# Minibinder variants against the endodeoxyribonuclease RuvC

The target is the bacterial crossover junction endodeoxyribonuclease RuvC.

Target sequence: MLILGIDPGTATTGYGLIQIRKNSVSGGLIADERKIFKVIDYGCLVTSNEYSMGERLKKLYHELSELLEKHKPDVLAIEQIFFFSNAKTVMSVGQAKGIAMLVAAQKNIQIYEYTPLQIKLELTNYGRAKKPEVQKRVKQILGISALKKDKTKKFKDGYHFDDAADALAVAVCHSYKNGGLKKIHPHAKIAKKKTEQSRPKERRKDG

Starting binder sequence: GPAEIKRVLDQAYELAKSTDDLNIAAAFFDQGWPFFVRLYLSDKANGASPAILKEEVDIFMEYLLQVTEHFQKKADEQ

Computed backbone of the complex, before any changes:
Amino acid sequence: MLILGIDPGTATTGYGLIQIRKNSVSGGLIADERKIFKVIDYGCLVTSNEYSMGERLKKLYHELSELLEKHKPDVLAIEQIFFFSNAKTVMSVGQAKGIAMLVAAQKNIQIYEYTPLQIKLELTNYGRAKKPEVQKRVKQILGISALKKDKTKKFKDGYHFDDAADALAVAVCHSYKNGGLKKIHPHAKIAKKKTEQSRPKERRKDG
Amino acid sequence: GPAEIKRVLDQAYELAKSTDDLNIAAAFFDQGWPFFVRLYLSDKANGASPAILKEEVDIFMEYLLQVTEHFQKKADEQ
Repeated sequence: MLILGIDPGTATTGYGLIQIRKNSVSGGLIADERKIFKVIDYGCLVTSNEYSMGERLKKLYHELSELLEKHKPDVLAIEQIFFFSNAKTVMSVGQAKGIAMLVAAQKNIQIYEYTPLQIKLELTNYGRAKKPEVQKRVKQILGISALKKDKTKKFKDGYHFDDAADALAVAVCHSYKNGGLKKIHPHAKIAKKKTEQSRPKERRKDG
Repeated sequence: GPAEIKRVLDQAYELAKSTDDLNIAAAFFDQGWPFFVRLYLSDKANGASPAILKEEVDIFMEYLLQVTEHFQKKADEQ
């Protein structure tokens, strides 16, 4: 299964592409998360404020369309943001989400949305985890430090690793929530007990 | 078809304009995406031509621009 994670940020849109390797381990337990996940690509979709808003939307549309055409992911997973403190945040997040939903519809790609709480719980077993904690956990799960050499080739104008890490976190969250993986890191049993007290999600409700 | 998509997105936009609450306005804009996706996929599954599907995409892109202009005006008023 090939999963594209999207982090709709205020200045950049992060993306992370992971493959779940269907490893059957004896007893249904995953022994090593790094053997399950393969990082295929990650980076940022950056729009310059030198362009008009219409030009920036078209650029984001084309870049995301090319990304989905190149990789043909099975799933697009996006972070859901419920609370906005200012109009600029509504604009940037809403645009990135709207474009992602459009391109996924054109490509017949299933979209899943995850809250910050869901992402934090799945990555760290702590719903109030801070951004650095989530990013550290993503690097551990995916072995990202082994991939740092190739990042500069992806971005001519610089490196936006933090946004890519957040997008990879969404993809990992999807893998455990709906990707058919059982989470088996040291905190998984404690997180599952707390998550089992929550009602099952209804995907149609997100419409 | 394109006319139904435009009507639905115009309604979402008018509802978002009807309020000064930023989060209520954002919720109305967020309603437009699911309706667009549902209608677009239905038209595609029913054999809509590439030209019709392109028109629907153009309508959606214009909706995003309308949303952007609305929130830009609100930001400028503050």

Every structure described here is a prediction, and every binding outcome is inferred from those predictions without measurement.

## Binder helices 2 and 3

Step 1 makes p.Lys44Gly + p.Leu64Ile, and computed binding goes down sharply. In the starting binder, Lys44 on helix 2 hydrogen-bonds to the backbone of target Gln106, and Leu64 on helix 3 rests against target Ile99. The variant cannot be placed reliably on the target. Glycine removes the bonding side chain and isoleucine branches close to the backbone, so either could contribute. The starting binder remains the parent, the best design so far.

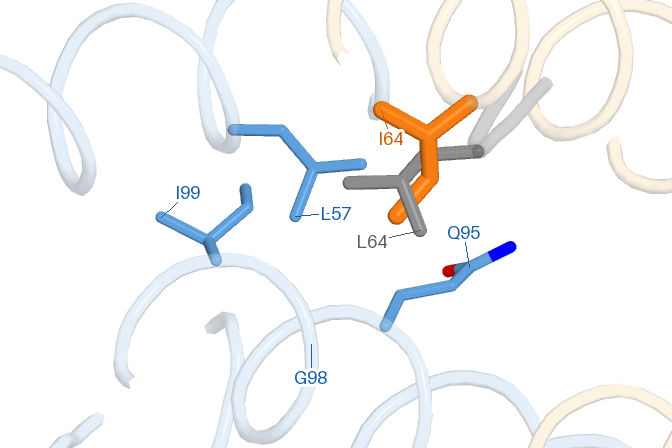
Close-up of p.Leu64Ile with target Leu57, Gln95, Gly98 and Ile99; old side chains are gray, new ones orange and target residues blue. Dashes in these pictures mark polar contacts in a single prediction; the text counts only contacts that most of the models share.

With p.Asn23Asp + p.Gln31His in step 2, computed binding goes down. Binder Asn23, on helix 2, contacts target Phe83 and hydrogen-bonds to the Phe84 backbone, whereas Asp23 only grazes these loop residues. Aspartate lacks the amide donor, which may explain the lost bond, although the mutations are not tested separately. Neither residue at binder position 31 makes a lasting target contact. The parent is retained.

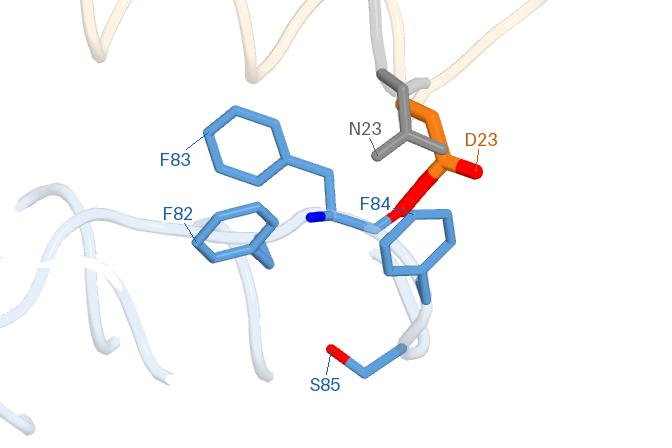
Close-up of p.Asn23Asp with target Phe82, Phe83, Phe84 and Ser85.

Step 3 introduces p.Asp30Glu + p.Thr68Ile, and computed binding goes up. On helix 2, the longer Glu30 keeps the salt bridge to target Lys97 and also packs against that residue. On helix 3, Ile68 gives up threonine's hydrogen bond to target Gln95 but contacts Met53, Leu57, Met91 and Gln95. Binder Gln72 also gains contact with target Met91. Either mutation could supply the gain, and both enter the new parent.

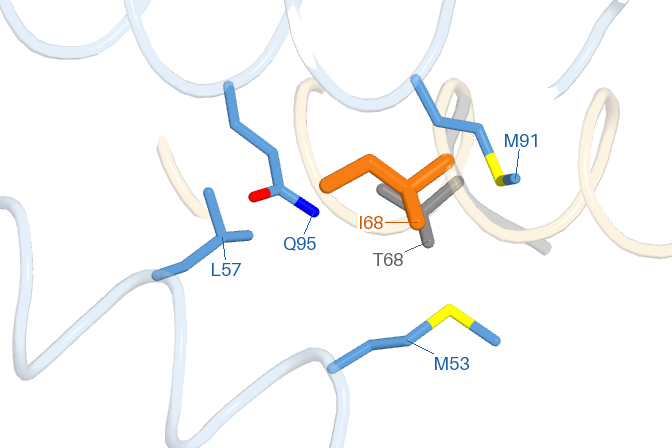
Close-up of p.Thr68Ile with target Met53, Leu57, Met91 and Gln95.

Computed binding goes down steeply with p.Phe60Ile in step 4. The Phe60 ring on binder helix 3 covers target Gly98 and Leu102, but isoleucine reaches only Leu102. The binder shifts, and its Leu22 loses target Phe84, Asn86 and Ala87, while new contacts form elsewhere. Glycine leaves an opening on a helix surface, and a broad ring probably fills it better than a short, branched side chain. Phe60 stays.

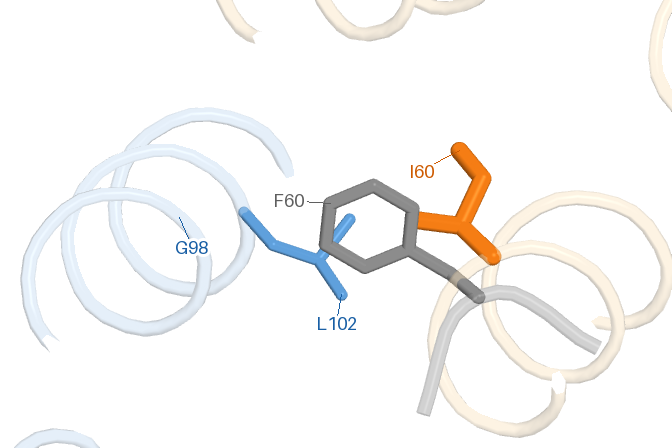
Close-up of p.Phe60Ile with target Gly98 and Leu102.

## The ends of the interface

In step 5, p.Leu22Phe + p.Ala75Lys makes computed binding go down. Binder Leu22, on helix 2, sits among target Phe84, Asn86, Ala87 and Val90. Phenylalanine exchanges Ala87 for Ser85, suggesting a different fit against the loop. On helix 3, Lys75 loses the faint contact that alanine has with target Ala87. The loss cannot be assigned to one mutation, and neither is kept.

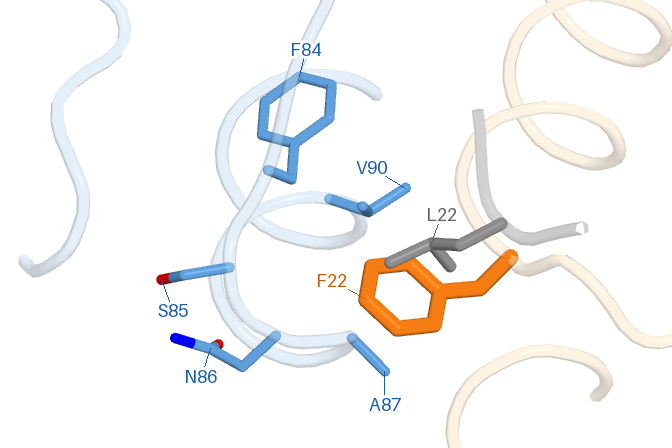
Close-up of p.Leu22Phe with target Phe84, Ser85, Asn86, Ala87 and Val90.

Step 6 tests p.Gln72Asn, and computed binding goes down. Gln72 on helix 3 lies against target Met53 and Met91, while the shorter asparagine merely brushes Lys88. Binder Leu64 and Ile68 also lose target Leu57, and binder Phe71 loses Ala87. Glutamine's reach may help seat this stretch of helix in the current parent, which is retained.

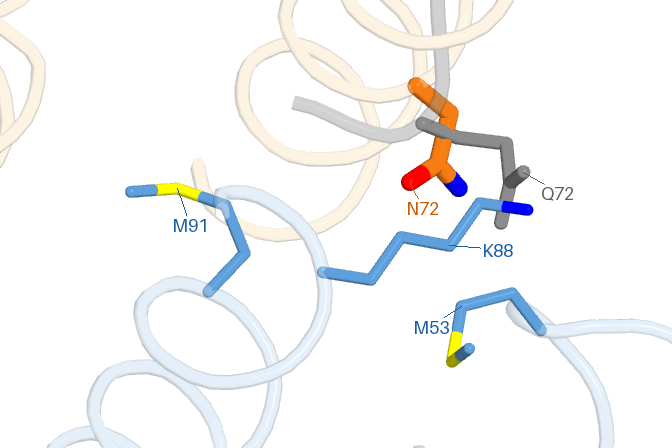
Close-up of p.Gln72Asn with target Met53, Lys88 and Met91.

For p.Lys44Tyr, in step 7, computed binding goes down sharply. The parent's Lys44 hydrogen-bonds to the backbone of target Gln106, and the tyrosine variant has no dependable bound arrangement. Gln106 lies near the end of a target helix, where free carbonyls typically welcome a positive donor. Neither tyrosine nor the glycine of step 1 offers that charge on a flexible arm, a plausible reason for both results. Lys44 stays.

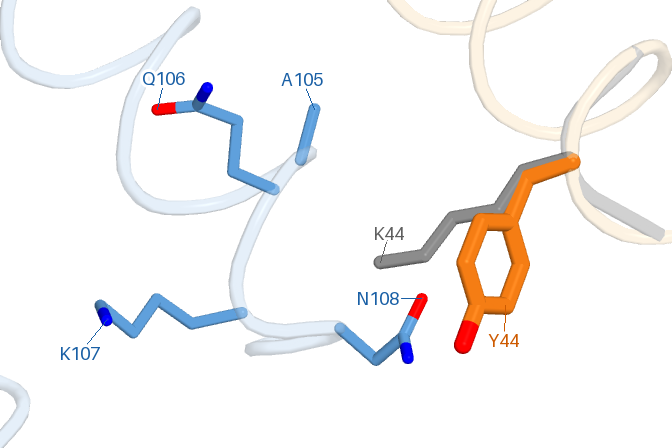
Close-up of p.Lys44Tyr, overlaid on the parent's pose, with target Ala105, Gln106, Lys107 and Asn108.

## The surface around target Gly94 and Met101

Step 8 makes p.Pro34Lys, and computed binding goes up. Proline and lysine at this helix 2 position both make only marginal contact with target Met101, so the contacts do not explain the gain. Proline cannot donate a backbone hydrogen bond, and replacing it may regularize the binder's helix. Lys34 is carried forward.

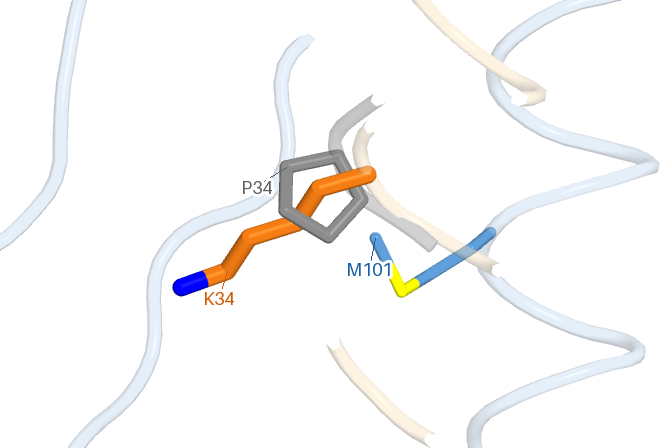
Close-up of p.Pro34Lys with target Met101.

With p.Trp33Arg + p.Ile68Ser in step 9, computed binding goes up. Binder Trp33 lies across target Gly94, Lys97, Gly98 and Met101, and arginine keeps all but Lys97, presumably using the hydrocarbon part of its side chain. Binder Ser68 retains target Met91 and Gln95 but releases Met53 and Leu57. Binder Met61, Leu64 and Glu69 also lose contacts, with target Leu102, Leu57 and Met53 respectively. This thinner packing does not account for the gain, and neither mutation is isolated. Both join the parent.

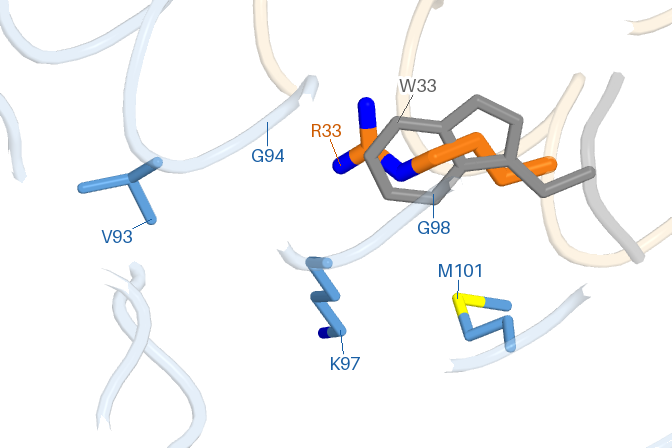
Close-up of p.Trp33Arg with target Val93, Gly94, Lys97, Gly98 and Met101.

## Helix 3 and its neighbors along the target helix

Step 10 introduces p.Lys74Ile, and computed binding is essentially unchanged. Lys74, far along binder helix 3, scarcely reaches target Ala87, whereas isoleucine packs against it. Such a small nonpolar contact at the rim appears to add little, and the parent is retained.

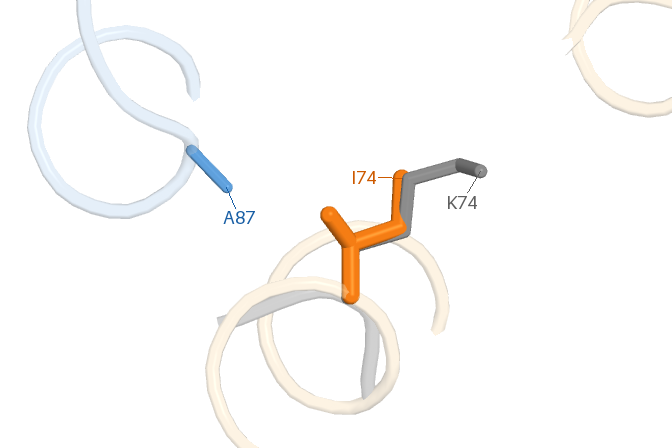
Close-up of p.Lys74Ile with target Ala87.

Computed binding goes down in step 11, with p.Leu64Ile + p.Val67Trp. Binder Leu64 contacts target Gly98 and Ile99 and has a backbone hydrogen bond to Gln95, while isoleucine only packs against Gln95. Binder Val67 hardly meets Gln95, and tryptophan extends to target Val90 and Gly94. Binder Met61 regains target Leu102, but Arg33 comes close to the like-charged target Lys97. Poorer fit at 64 or crowding at 67 could be responsible, and neither mutation is kept.

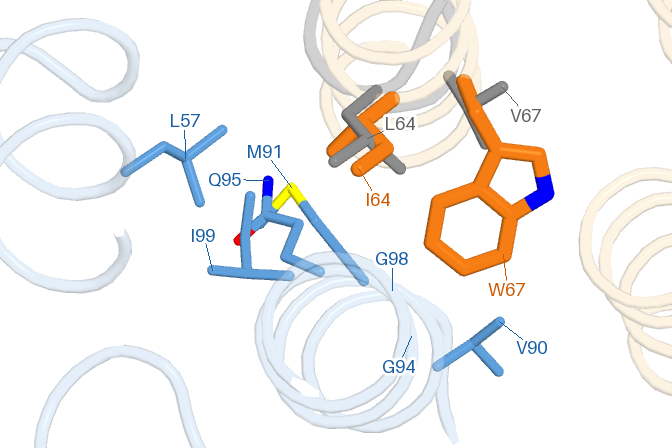
Close-up of p.Leu64Ile + p.Val67Trp with target Leu57, Val90, Met91, Gly94, Gln95, Gly98 and Ile99.

In step 12, p.Lys74Arg leaves computed binding about level. Arginine, like lysine, only skims target Ala87. Together with step 10, this suggests that binder position 74 is too peripheral for charge or shape to matter much. Lys74 stays.

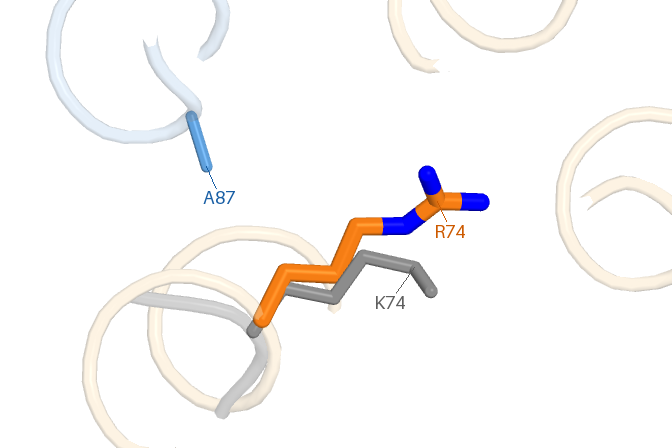
Close-up of p.Lys74Arg with target Ala87.

Step 13 combines p.Val37Thr + p.Gln72Leu, and computed binding goes down. Val37 on helix 2 rests on target Met101, while threonine, similar in shape but polar, has only light contact with Met101 and Ala105. Binder Gln72 is now barely in reach of target Met91, and leucine firms up that contact. A hydroxyl facing a nonpolar patch is a plausible cost, but Leu72 may also contribute. The parent is retained.

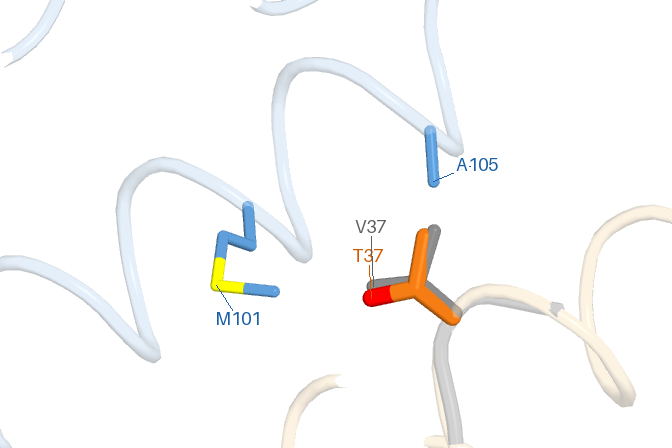
Close-up of p.Val37Thr with target Met101 and Ala105.

## The hydrophobic core and its flanks

With p.Lys34Met + p.Leu64Lys in step 14, computed binding goes down sharply. The parent's Lys34 lies at the fringe of target Gln80, Met101 and Glu113, while its Leu64 sits on Gly98 and Ile99. No reliable complex is predicted for the variant. Burying a charge at position 64 is the likelier cause, although Met34 is not tested alone. Neither mutation is kept.

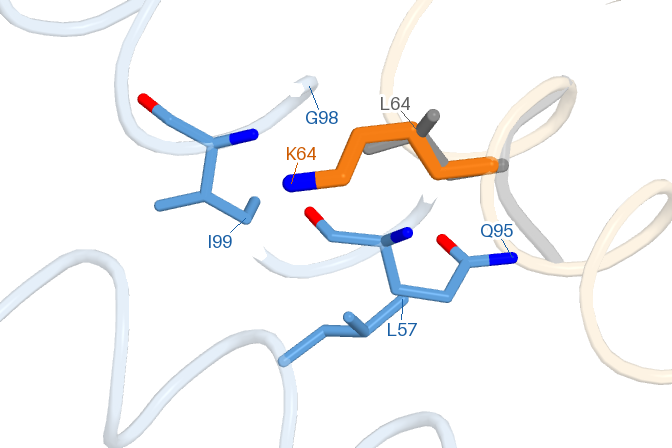
Close-up of p.Leu64Lys, overlaid on the parent's pose, with target Leu57, Gln95, Gly98 and Ile99.

Step 15 makes p.Leu22Val + p.Val57Trp, and computed binding goes down by a wide margin. The shorter binder Val22 keeps target Ala87 and Val90 but loses Phe84 and Asn86. On helix 3, Trp57 keeps valine's contact with target Leu102 and adds Tyr61, while binder Arg33 loses target Gly98. A looser hold on the loop, excess bulk at 57, or both may be responsible. The parent stands.

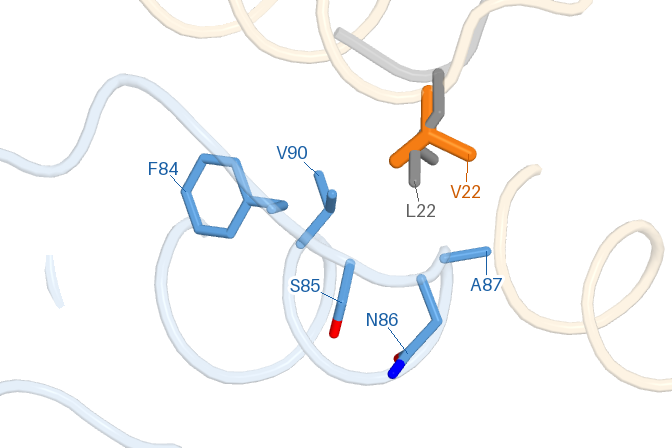
Close-up of p.Leu22Val with target Phe84, Ser85, Asn86, Ala87 and Val90.

For p.Ser68Thr, in step 16, computed binding holds roughly steady. Binder Ser68 contacts target Met91 and Gln95. Threonine, the starting residue, keeps Met91, reaches Met53 and hydrogen-bonds to Gln95. These additions bring no evident advantage, suggesting that either small hydroxyl residue suits the site. Ser68 is retained.

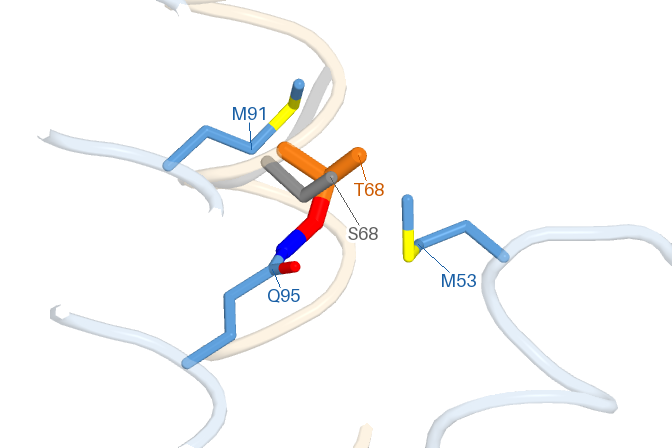
Close-up of p.Ser68Thr with target Met53, Met91 and Gln95.

## The overall best design

The best design is the parent established in step 9, which differs from the start by p.Asp30Glu + p.Trp33Arg + p.Pro34Lys + p.Thr68Ser. Its computed binding is far above that of the starting binder, and its interface is predicted with confidence.

Final binder sequence: GPAEIKRVLDQAYELAKSTDDLNIAAAFFEQGRKFFVRLYLSDKANGASPAILKEEVDIFMEYLLQVSEHFQKKADEQ

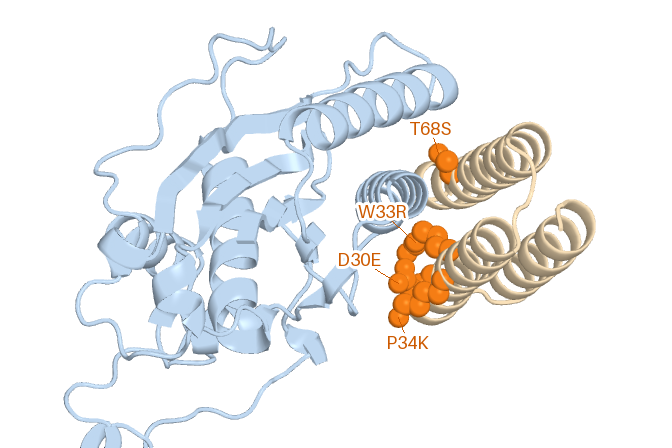
The whole final complex, with the target in pale blue, the binder in pale orange and side chains that differ from the start as orange spheres.

## What RuvC wants from a binder

The predictions favor two helices presenting a largely nonpolar face to the target helix running from Ala87 to Lys107. At its center, they favor an aromatic ring at binder position 60 over target Gly98 and Leu102, and leucine at 64 against Gly98 and Ile99. Valines at binder positions 37 and 57 flank this core. The evidence for Phe60 is direct, whereas that for the others comes from paired mutations.

At one end, the predictions favor binder Lys44, which in the final design hydrogen-bonds to target Asn108 and the backbones of Ala105 and Gln106. At the other, paired mutations point to keeping binder Leu22 and Asn23 against the Phe84 loop. Between them, the best design pairs binder Glu30 with target Lys97, despite the nearby target Glu113, and lays Arg33 over target Gly94, Gly98 and Met101. Lysine is preferred to proline at binder position 34, and glutamine to asparagine at 72. Position 68 accepts serine or threonine, and 74 tolerates lysine, arginine or isoleucine.

The clearest changes to avoid are isoleucine at 60 and tyrosine at 44. With less certainty, the predictions also disfavor charge or β-branching at 64, a polar residue at 37, aspartate at 23, a resized side chain at 22 and tryptophan at 57 or 67. Added contacts alone are a poor guide to computed binding on this surface.